# Side-chain swaps in a minibinder against sulfopyruvate decarboxylase

The starting design was a 77-residue minibinder with two helices and a connecting loop, set against the alpha subunit of a bacterial sulfopyruvate decarboxylase. All structures were modeled, and the binding effects estimated from them have not been tested experimentally.

Target sequence: MIDGDEFVQSLQAMGVNFFTGVPDSILGGIIAELMNRGLYIPAVREDEAVGMAAGAYMAGKMPAVLMQNSGLGTSLNTLISLNMIYRQPCILIVSWRGYGGKDAPEHLIMGQVLPQFLDTMTIPHRTLSEKTAKEDFAWVADVYHNRRIPVALLITKGVVKGLHP

Starting binder: SDREERIRRRNDYILRLMILRQELKDKLEVLRLATDPDSPFSSLFTPSDIENLIKEIVKIAKEIVKTAKLLAEHDRQ

Folding the sequences together gives this model.
């Protein structure tokens, strides 16, 4: 499993200096490390977090937004505007609830359609693998810096170390 | 240092509460929709699914109370 400290260092190494989102258990180890560094700005809703990221980008920052996959639905209108109208990149760190068809019933539908949903929004995406993590982060940085569009890194359960008991 | 470790432990309790409270809010909304006969969402849930959802809600609520007590105890040291 990737340690939360390693994950945050990888984001900072590509230039990320603004972190917001809505708390999620799959992302807990990342959020804990961000909080310990004084870097985490929690939002009430995912569309608010995307809006704050847009503001941060306009202020010269490199934003990342942490959310669960259902938050993409909440943020749909804002994300379309960022990608299509204003061309404002941000890094979306998205927990993939319902991956592999195992989760509570409310997560199964969104879990099944997550890649197609991102494709419809024209958001490039990659699922983080511990085996290829360096390449996955390098790819995210390349899309962000060179294509200047929103890019999603998808996190499945068990890839990033969670909160300790 | 010991001070840094205490701050990290406090942050862990706070984050745990934030996650649990978000999960509780989400599960309660699912229960509301699943038990609304006018909602098309209700057809996705069997009576067994409802029982499991309620069990999960109770478990989350208990963990919130437990975690809040641990944070209060930590803050008194």
């Amino acid at each position: 499993m990737i340690d939360g400290d390693e994950f945050v260092q990888s984001l900072q190494a590509m230039g990320v200096n603004f972190f917001t989102g809505v708390p999620d258990s799959i992302l807990g180890g990342i959020i804990a490390e961000l909080m310990n560094r004084g870097l985490y700005i929690p939002a009430v809703r995912e569309d608010e977090a995307v809006g704050m990221a847009a503001g941060a980008y306009m202020a010269g920052k490199m934003p990342a937004v942490l959310m669960q996959n259902s938050g993409l639905g909440t943020s749909l209108n804002t994300l379309i505007s960022l990608n299509m109208i204003y061309r404002q990149p941000c890094i979306l760190i998205v927990s993939w609830r319902g991956y592999g068809g195992k989760d509570a019933p409310e997560h199964l539908i969104m879990g099944q359609v997550l890649p197609q949903f991102l494709d419809t929004m024209t958001i490039p995406h990659r699922t983080l693998s511990e085996k290829t993590a360096k390449e996955d982060f390098a790819w995210v940085a390349d899309v962000y810096h060179n294509r200047r569009i929103p890019v999603a890194l998808l996190i499945t359960k068990g890839v990033v170390k969670g909160l300790h008991p | 240092s010991d001070r840094e470790e205490r701050i990290r432990r406090r942050n862990d309790y706070i984050l745990r509460l934030m996650i649990l409270r978000q999960e509780l809010k989400d599960k309660l909304e699912v229960l509301r929709l699943a038990t609304d006969p006018d909602s098309p969402f209700s057809s996705l849930f069997t009576p067994s699914d409802i029982e499991n959802l309620i069990k999960e809600i109770v478990k989350i609520a208990k963990e919130i109370v437990k975690t809040a007590k641990l944070l209060a105890e930590h803050d008194r040291q």

The binder's first helix lay across the target, with Arg8, Asn11 and Ile14 against target Met35 and Asn36, and Leu15 against target Ile31, Ala32, Met35 and Leu163. Further along, binder Met18, Ile19 and Gln22 covered target Val22 through Ser25, while Lys27 paired with target Glu106. Each mutant was compared with the baseline, the best design up to that point.

## L15E + I19Y + K27L

The predicted binding verdict on L15E + I19Y + K27L was strongly unfavorable. No reliable pose emerged. The swaps put a charge into Leu15's hydrophobic patch, enlarged the side chain beside target Asp24 and Ser25, and removed the charge paired with target Glu106. Any could have contributed.

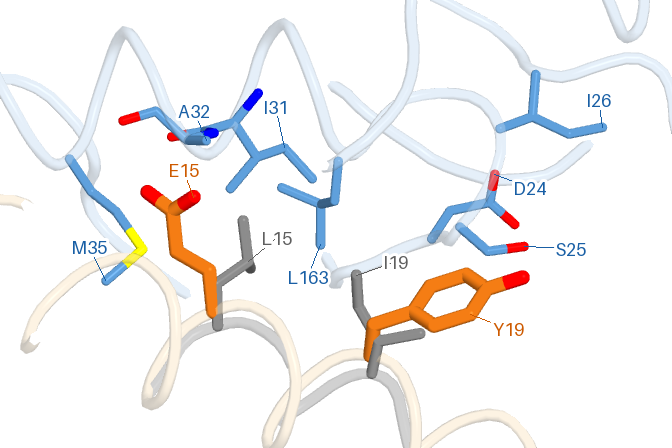
L15E and I19Y laid onto the earlier pose near target Asp24, Ile31 and Met35, with old side chains gray, new ones orange and target residues blue. These views use one predicted model apiece and draw its polar contacts as dashes; the description keeps to bonds found in a majority of the models.

## R8Q + Q22W + F41N

The main point about R8Q + Q22W + F41N was that it weakened the predicted interaction. Binder Arg8 had rested on target Asn36 and binder Gln22 on target Val22, while the loop's Phe41 had no stable partner. Tryptophan may have been too bulky, but the mutant's placement was too uncertain to tell.

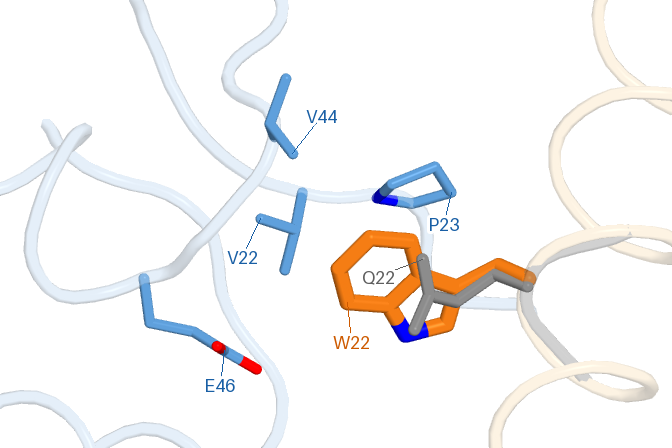
Q22W with target Val22, Pro23, Val44 and Glu46.

## R8S + L15I + V30K + D49I

Here R8S + L15I + V30K + D49I sharply lowered predicted binding. Isoleucine kept position 15 hydrophobic but branches nearer the backbone, possibly spoiling its fit. The other swaps altered side chains near target Asn36, Glu106 and Pro105, and no dependable pose remained to inspect.

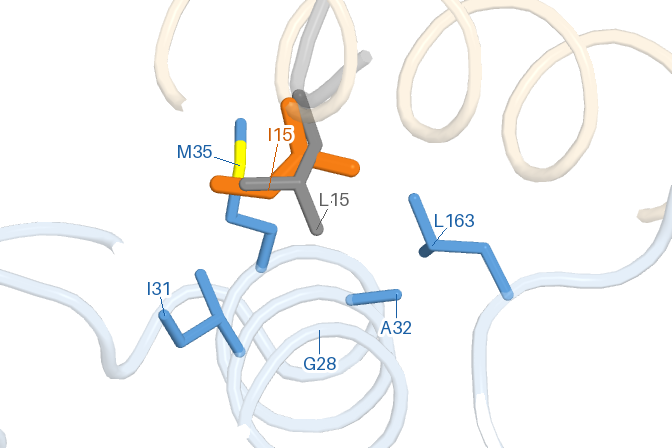
L15I with target Ile31, Ala32, Met35 and Leu163.

## R9L

For R9L, the computed verdict was neutral. Neither side chain at this first-helix position engaged the target consistently, which probably made the lost charge tolerable.

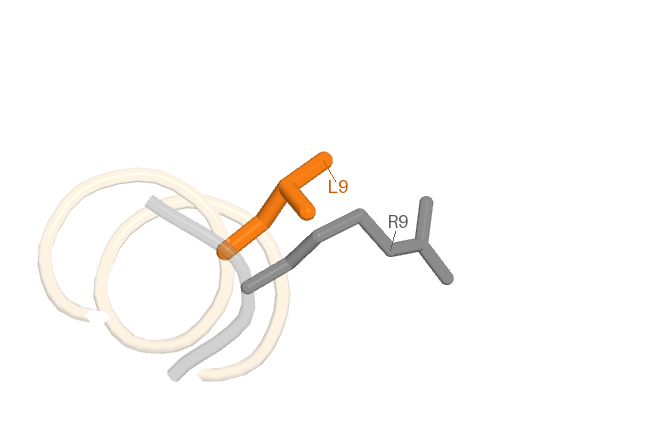
R9L, with no target residue close enough to draw.

## I7R + D12Y + S43A

The combination I7R + D12Y + S43A strengthened the modeled interaction and became the baseline. Binder Ile7 had lacked a partner, whereas arginine hydrogen-bonded to the backbone of target Asn36. Binder Asp12 had only grazed target Ala32 and Leu163, whereas tyrosine lay against Leu163, His164 and Pro165, a surface suited to a broad ring. Position 43 stayed out of contact. Both new interactions plausibly helped.

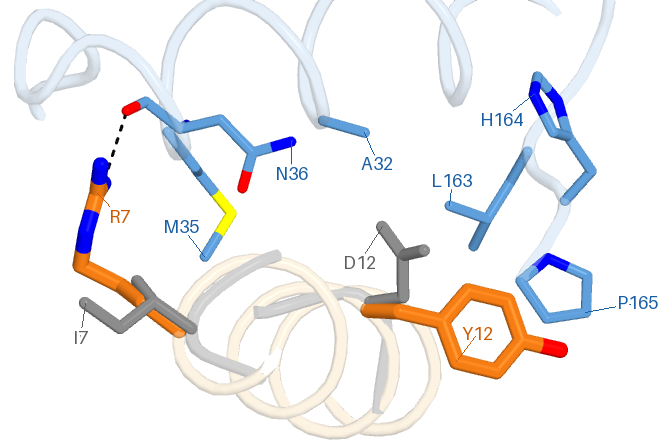
D12Y and I7R with target Asn36, Leu163, His164 and Pro165.

## K69A

K69A kept predicted binding about steady and was not retained. This second-helix position had no lasting target contact before or after.

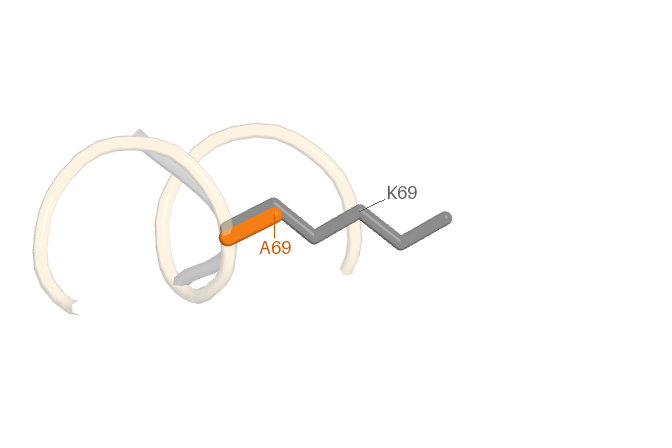
K69A, with no target residue within drawing range.

## R8N + N11L + M18F

The modeled verdict on R8N + N11L + M18F was heavily unfavorable. In the baseline, binder Arg8 now formed a salt bridge with target Glu33, and binder Asn11 hydrogen-bonded to target Asn36. Asparagine lacks the needed charge and leucine the polar group. Phenylalanine also replaced a flexible methionine against target Pro23 and Pro42. The binder could not be confidently placed.

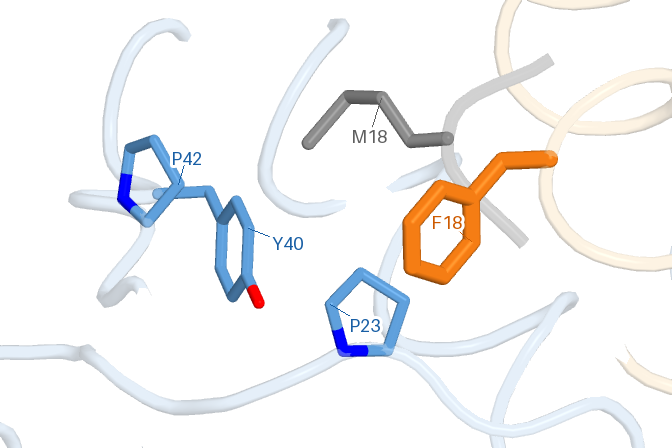
M18F with target Pro23, Tyr40 and Pro42.

## R8H + N11L + L15Y + D26T

R8H + N11L + L15Y + D26T greatly weakened the predicted interaction. The swaps replaced the partners of target Glu33 and Asn36, introduced a large ring at Leu15's patch, and changed binder Asp26, which had hydrogen-bonded to target Gln68. Without a trustworthy pose, the effects could not be separated.

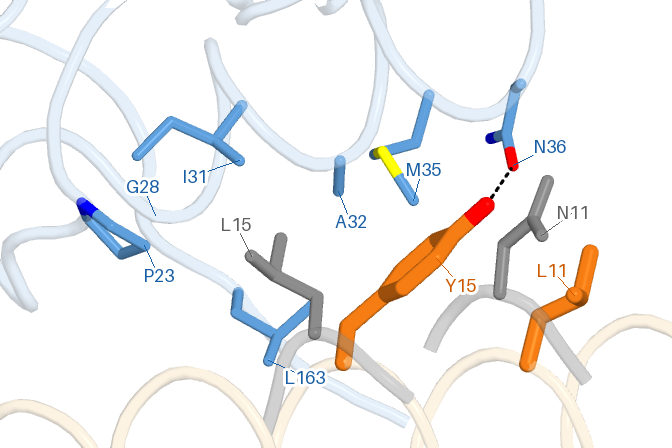
L15Y and N11L with target Ile31, Met35, Asn36 and Leu163.

## R8M + Y12Q + Q22M + L44M

With R8M + Y12Q + Q22M + L44M, predicted binding fell steeply. The mutant gave up the charge facing target Glu33 and the ring on target Leu163 through Pro165, probably costly losses. Methionines also replaced side chains near target Val22 and Ile109. Its pose was unresolved.

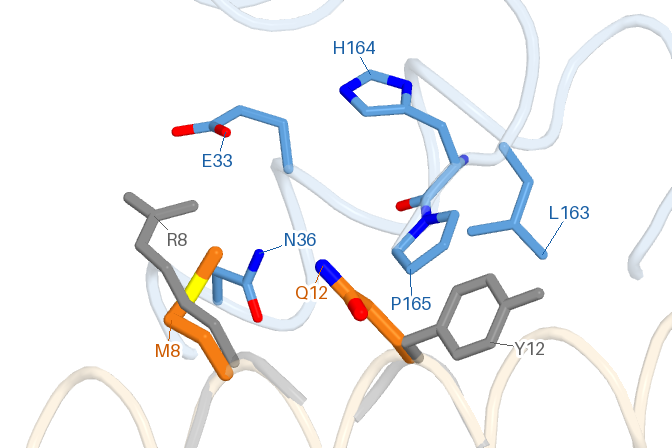
Y12Q and R8M laid onto the earlier pose near target Glu33, Asn36, Leu163 and Pro165.

## R9F + I19W + F45Y

For R9F + I19W + F45Y, the computed verdict was markedly unfavorable. Binder Arg9 and Phe45 had only brushed target Pro165 and Pro105, respectively, but binder Ile19 had sat against target Asp24 and Ser25. A poor fit for tryptophan there was plausible, although no convincing pose was available to confirm it.

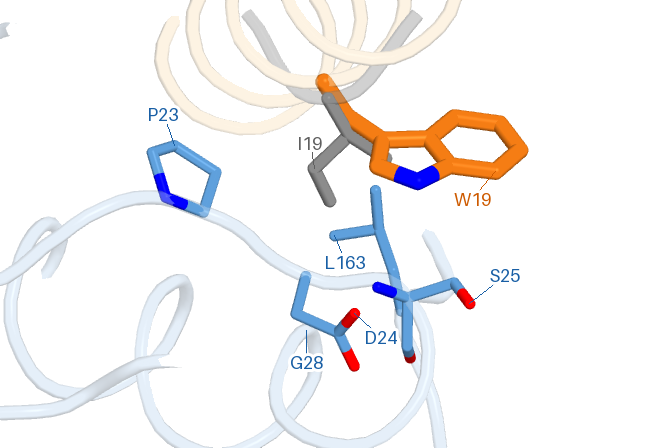
I19W with target Pro23, Asp24, Ser25 and Leu163.

## R16K

R16K left the predicted interaction essentially alone and was set aside. By now binder Arg16 only skimmed target Leu163, and lysine did the same while preserving the charge.

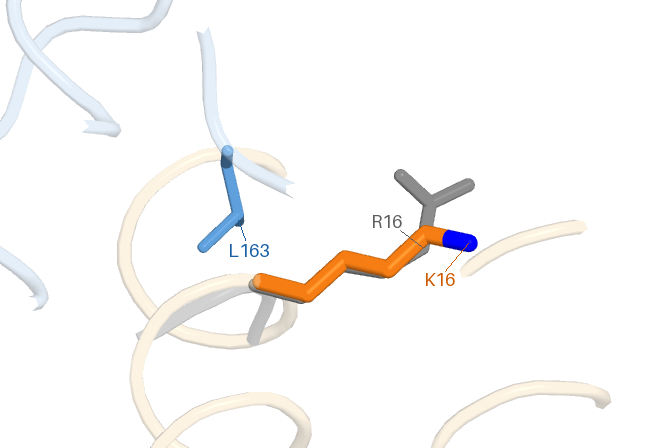
R16K with target Leu163.

## K59S

Here K59S raised predicted binding and joined the baseline. Neither residue at this second-helix position made steady contact with the target, so the contacts did not explain the gain.

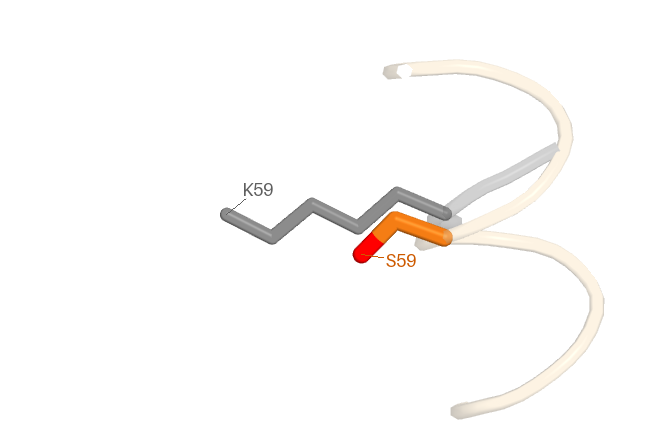
K59S, with no target residue near enough to show.

## L28K + L44Y + L53A + A61K

The predicted verdict on L28K + L44Y + L53A + A61K was favorable, and all four swaps were carried forward. In the binder's loop, Leu44 had scarcely reached target Ile109. Tyrosine packed against target Pro105 and Ile109 and hydrogen-bonded to the Pro105 backbone, while binder Phe45 gained contact with target Glu106. The other swapped positions stayed off the interface, making tyrosine a likely but unproven contributor.

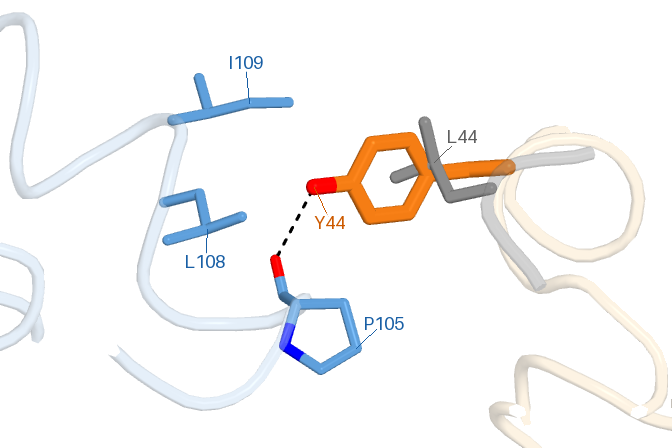
L44Y with target Pro105, Leu108 and Ile109.

## R8N + M18I + I19Y + V30L

R8N + M18I + I19Y + V30L severely weakened the modeled interaction. Binder Asn8 still touched target Asn36 but could not keep the Glu33 salt bridge. Binder Ile18 lost target Pro42 and barely met Pro23, while binder Leu30 left target Glu106. Binder Tyr19 reached further, to target Gly28 and Leu163, but the pose shifted.

Binder Ile14, Gln22 and Lys27 lost their former partners. Gln22 instead hydrogen-bonded to the target Pro23 backbone, and binder Asp26 paired with target Arg97 while approaching the like-charged Asp103. The new contacts apparently failed to repay the losses.

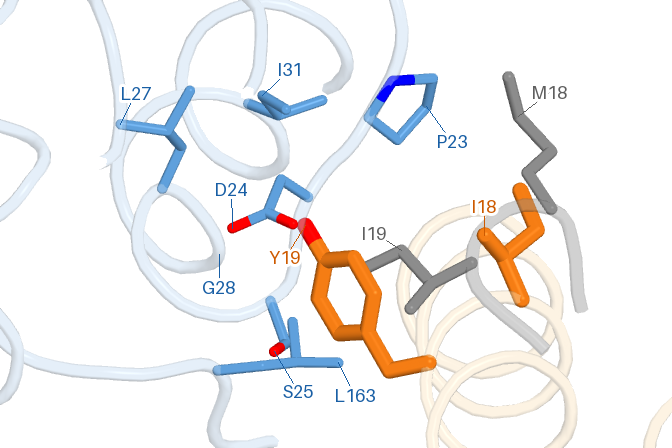
I19Y and M18I with target Pro23, Asp24, Gly28 and Leu163.

## Y12Q

On its own, Y12Q lowered predicted binding. Glutamine only grazed target Leu163, abandoning His164 and Pro165, and the distant binder Tyr44 lost its packing and hydrogen bond at target Pro105. This single swap supported a role for Tyr12, whose ring may have steadied the whole pose.

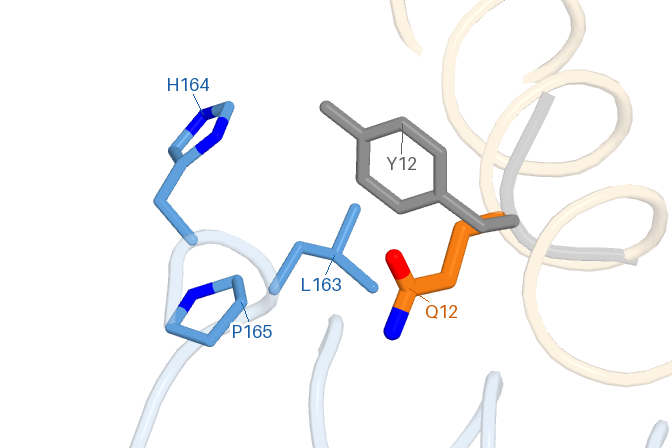
Y12Q with target Leu163, His164 and Pro165.

## T46S + K55R + D75E

The computed verdict on T46S + K55R + D75E was neutral, and the baseline stood. These conservative swaps in the loop and second helix involved no persistent target contact.

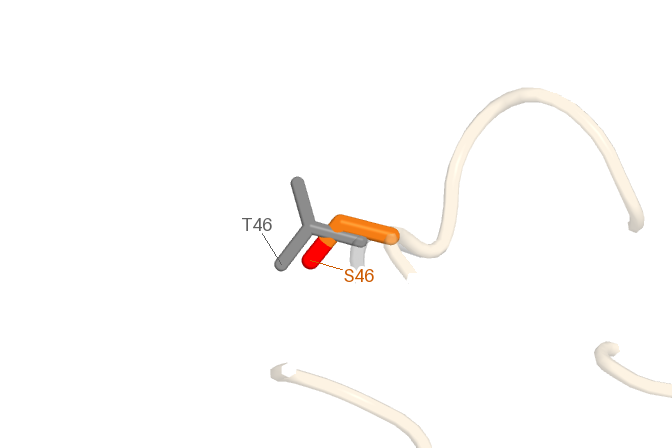
T46S, with no target residue close enough to appear.

## R7K + I19V + K27R

R7K + I19V + K27R greatly weakened the predicted interaction, despite its conservative chemistry. Binder Lys7 lost the backbone hydrogen bond to target Asn36, and the smaller Val19 kept target Ser25 but not Asp24. Binder Arg27 retained the bridge to target Glu106 but approached the positive target Arg97.

Binder Asp26 also came near the like-charged target Glu106. Although binder Leu15 gained target Pro23, binder Met18, Gln22 and Phe45 each lost packing. Exact side-chain reach therefore seemed to matter.

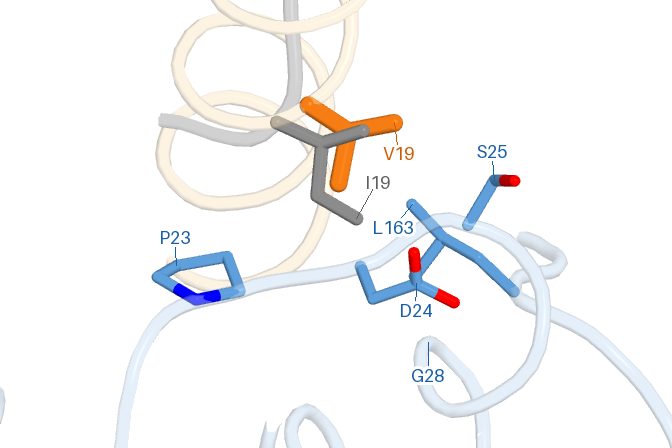
I19V with target Pro23, Asp24 and Ser25.

## R7D + R8Y + L15F + I19V

Here R7D + R8Y + L15F + I19V cut predicted binding sharply. Both binder arginines beside target Asn36 were removed, and an acid arrived next to the position that had paired with target Glu33. Position 15 grew while position 19 shrank. No credible pose survived to distinguish these effects.

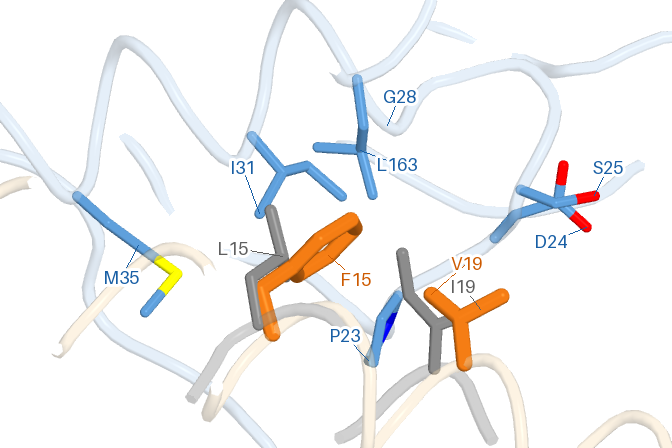
L15F and I19V with target Asp24, Ser25, Ile31, Met35 and Leu163.

## The final design and the target's preferences

The best design carried I7R + D12Y + L28K + S43A + L44Y + L53A + K59S + A61K. It had a confidently modeled interface and was predicted to bind far better than the starting design.

Final binder: SDREERRRRRNYYILRLMILRQELKDKKEVLRLATDPDSPFSAYFTPSDIENAIKEIVSIKKEIVKTAKLLAEHDRQ

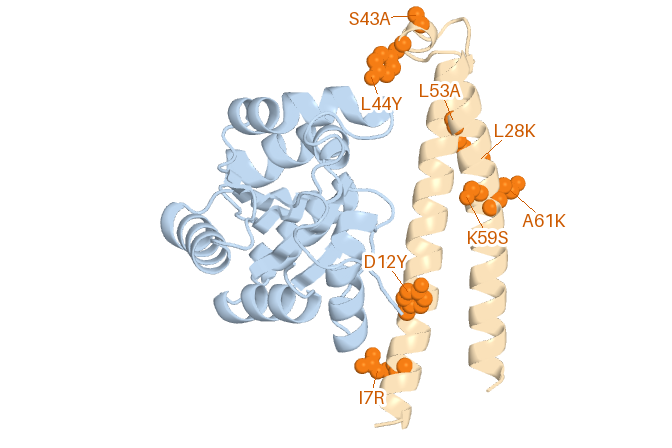
The final complex, with the target pale blue, the binder pale orange and side chains that differ from the start as orange spheres.

The predictions favored a binder with polar anchors at both ends of a closely fitted, largely hydrophobic helix face. At one end, binder Arg7, Arg8 and Asn11 supplied hydrogen bonds to target Asn36 and a positive charge for Glu33. At the other, binder Lys27 paired with target Glu106. Between them, binder Ile14, Leu15, Met18 and Ile19 provided nonpolar packing, with Gln22 against target Val22. Tyrosines suited the proline-containing patches, at binder position 12 for target Leu163 through Pro165 and at position 44 for target Pro105 and Ile109.

The models argued against removing the charge at binder position 8, changing the size or branching at positions 15, 18 and 19, and placing like charges near target Arg97, Asp103 or Glu106. Those cautions came from combined swaps and could not be assigned to single residues. The most direct evidence favored keeping tyrosine over glutamine at position 12 and, for reasons the contacts did not reveal, serine over lysine at position 59.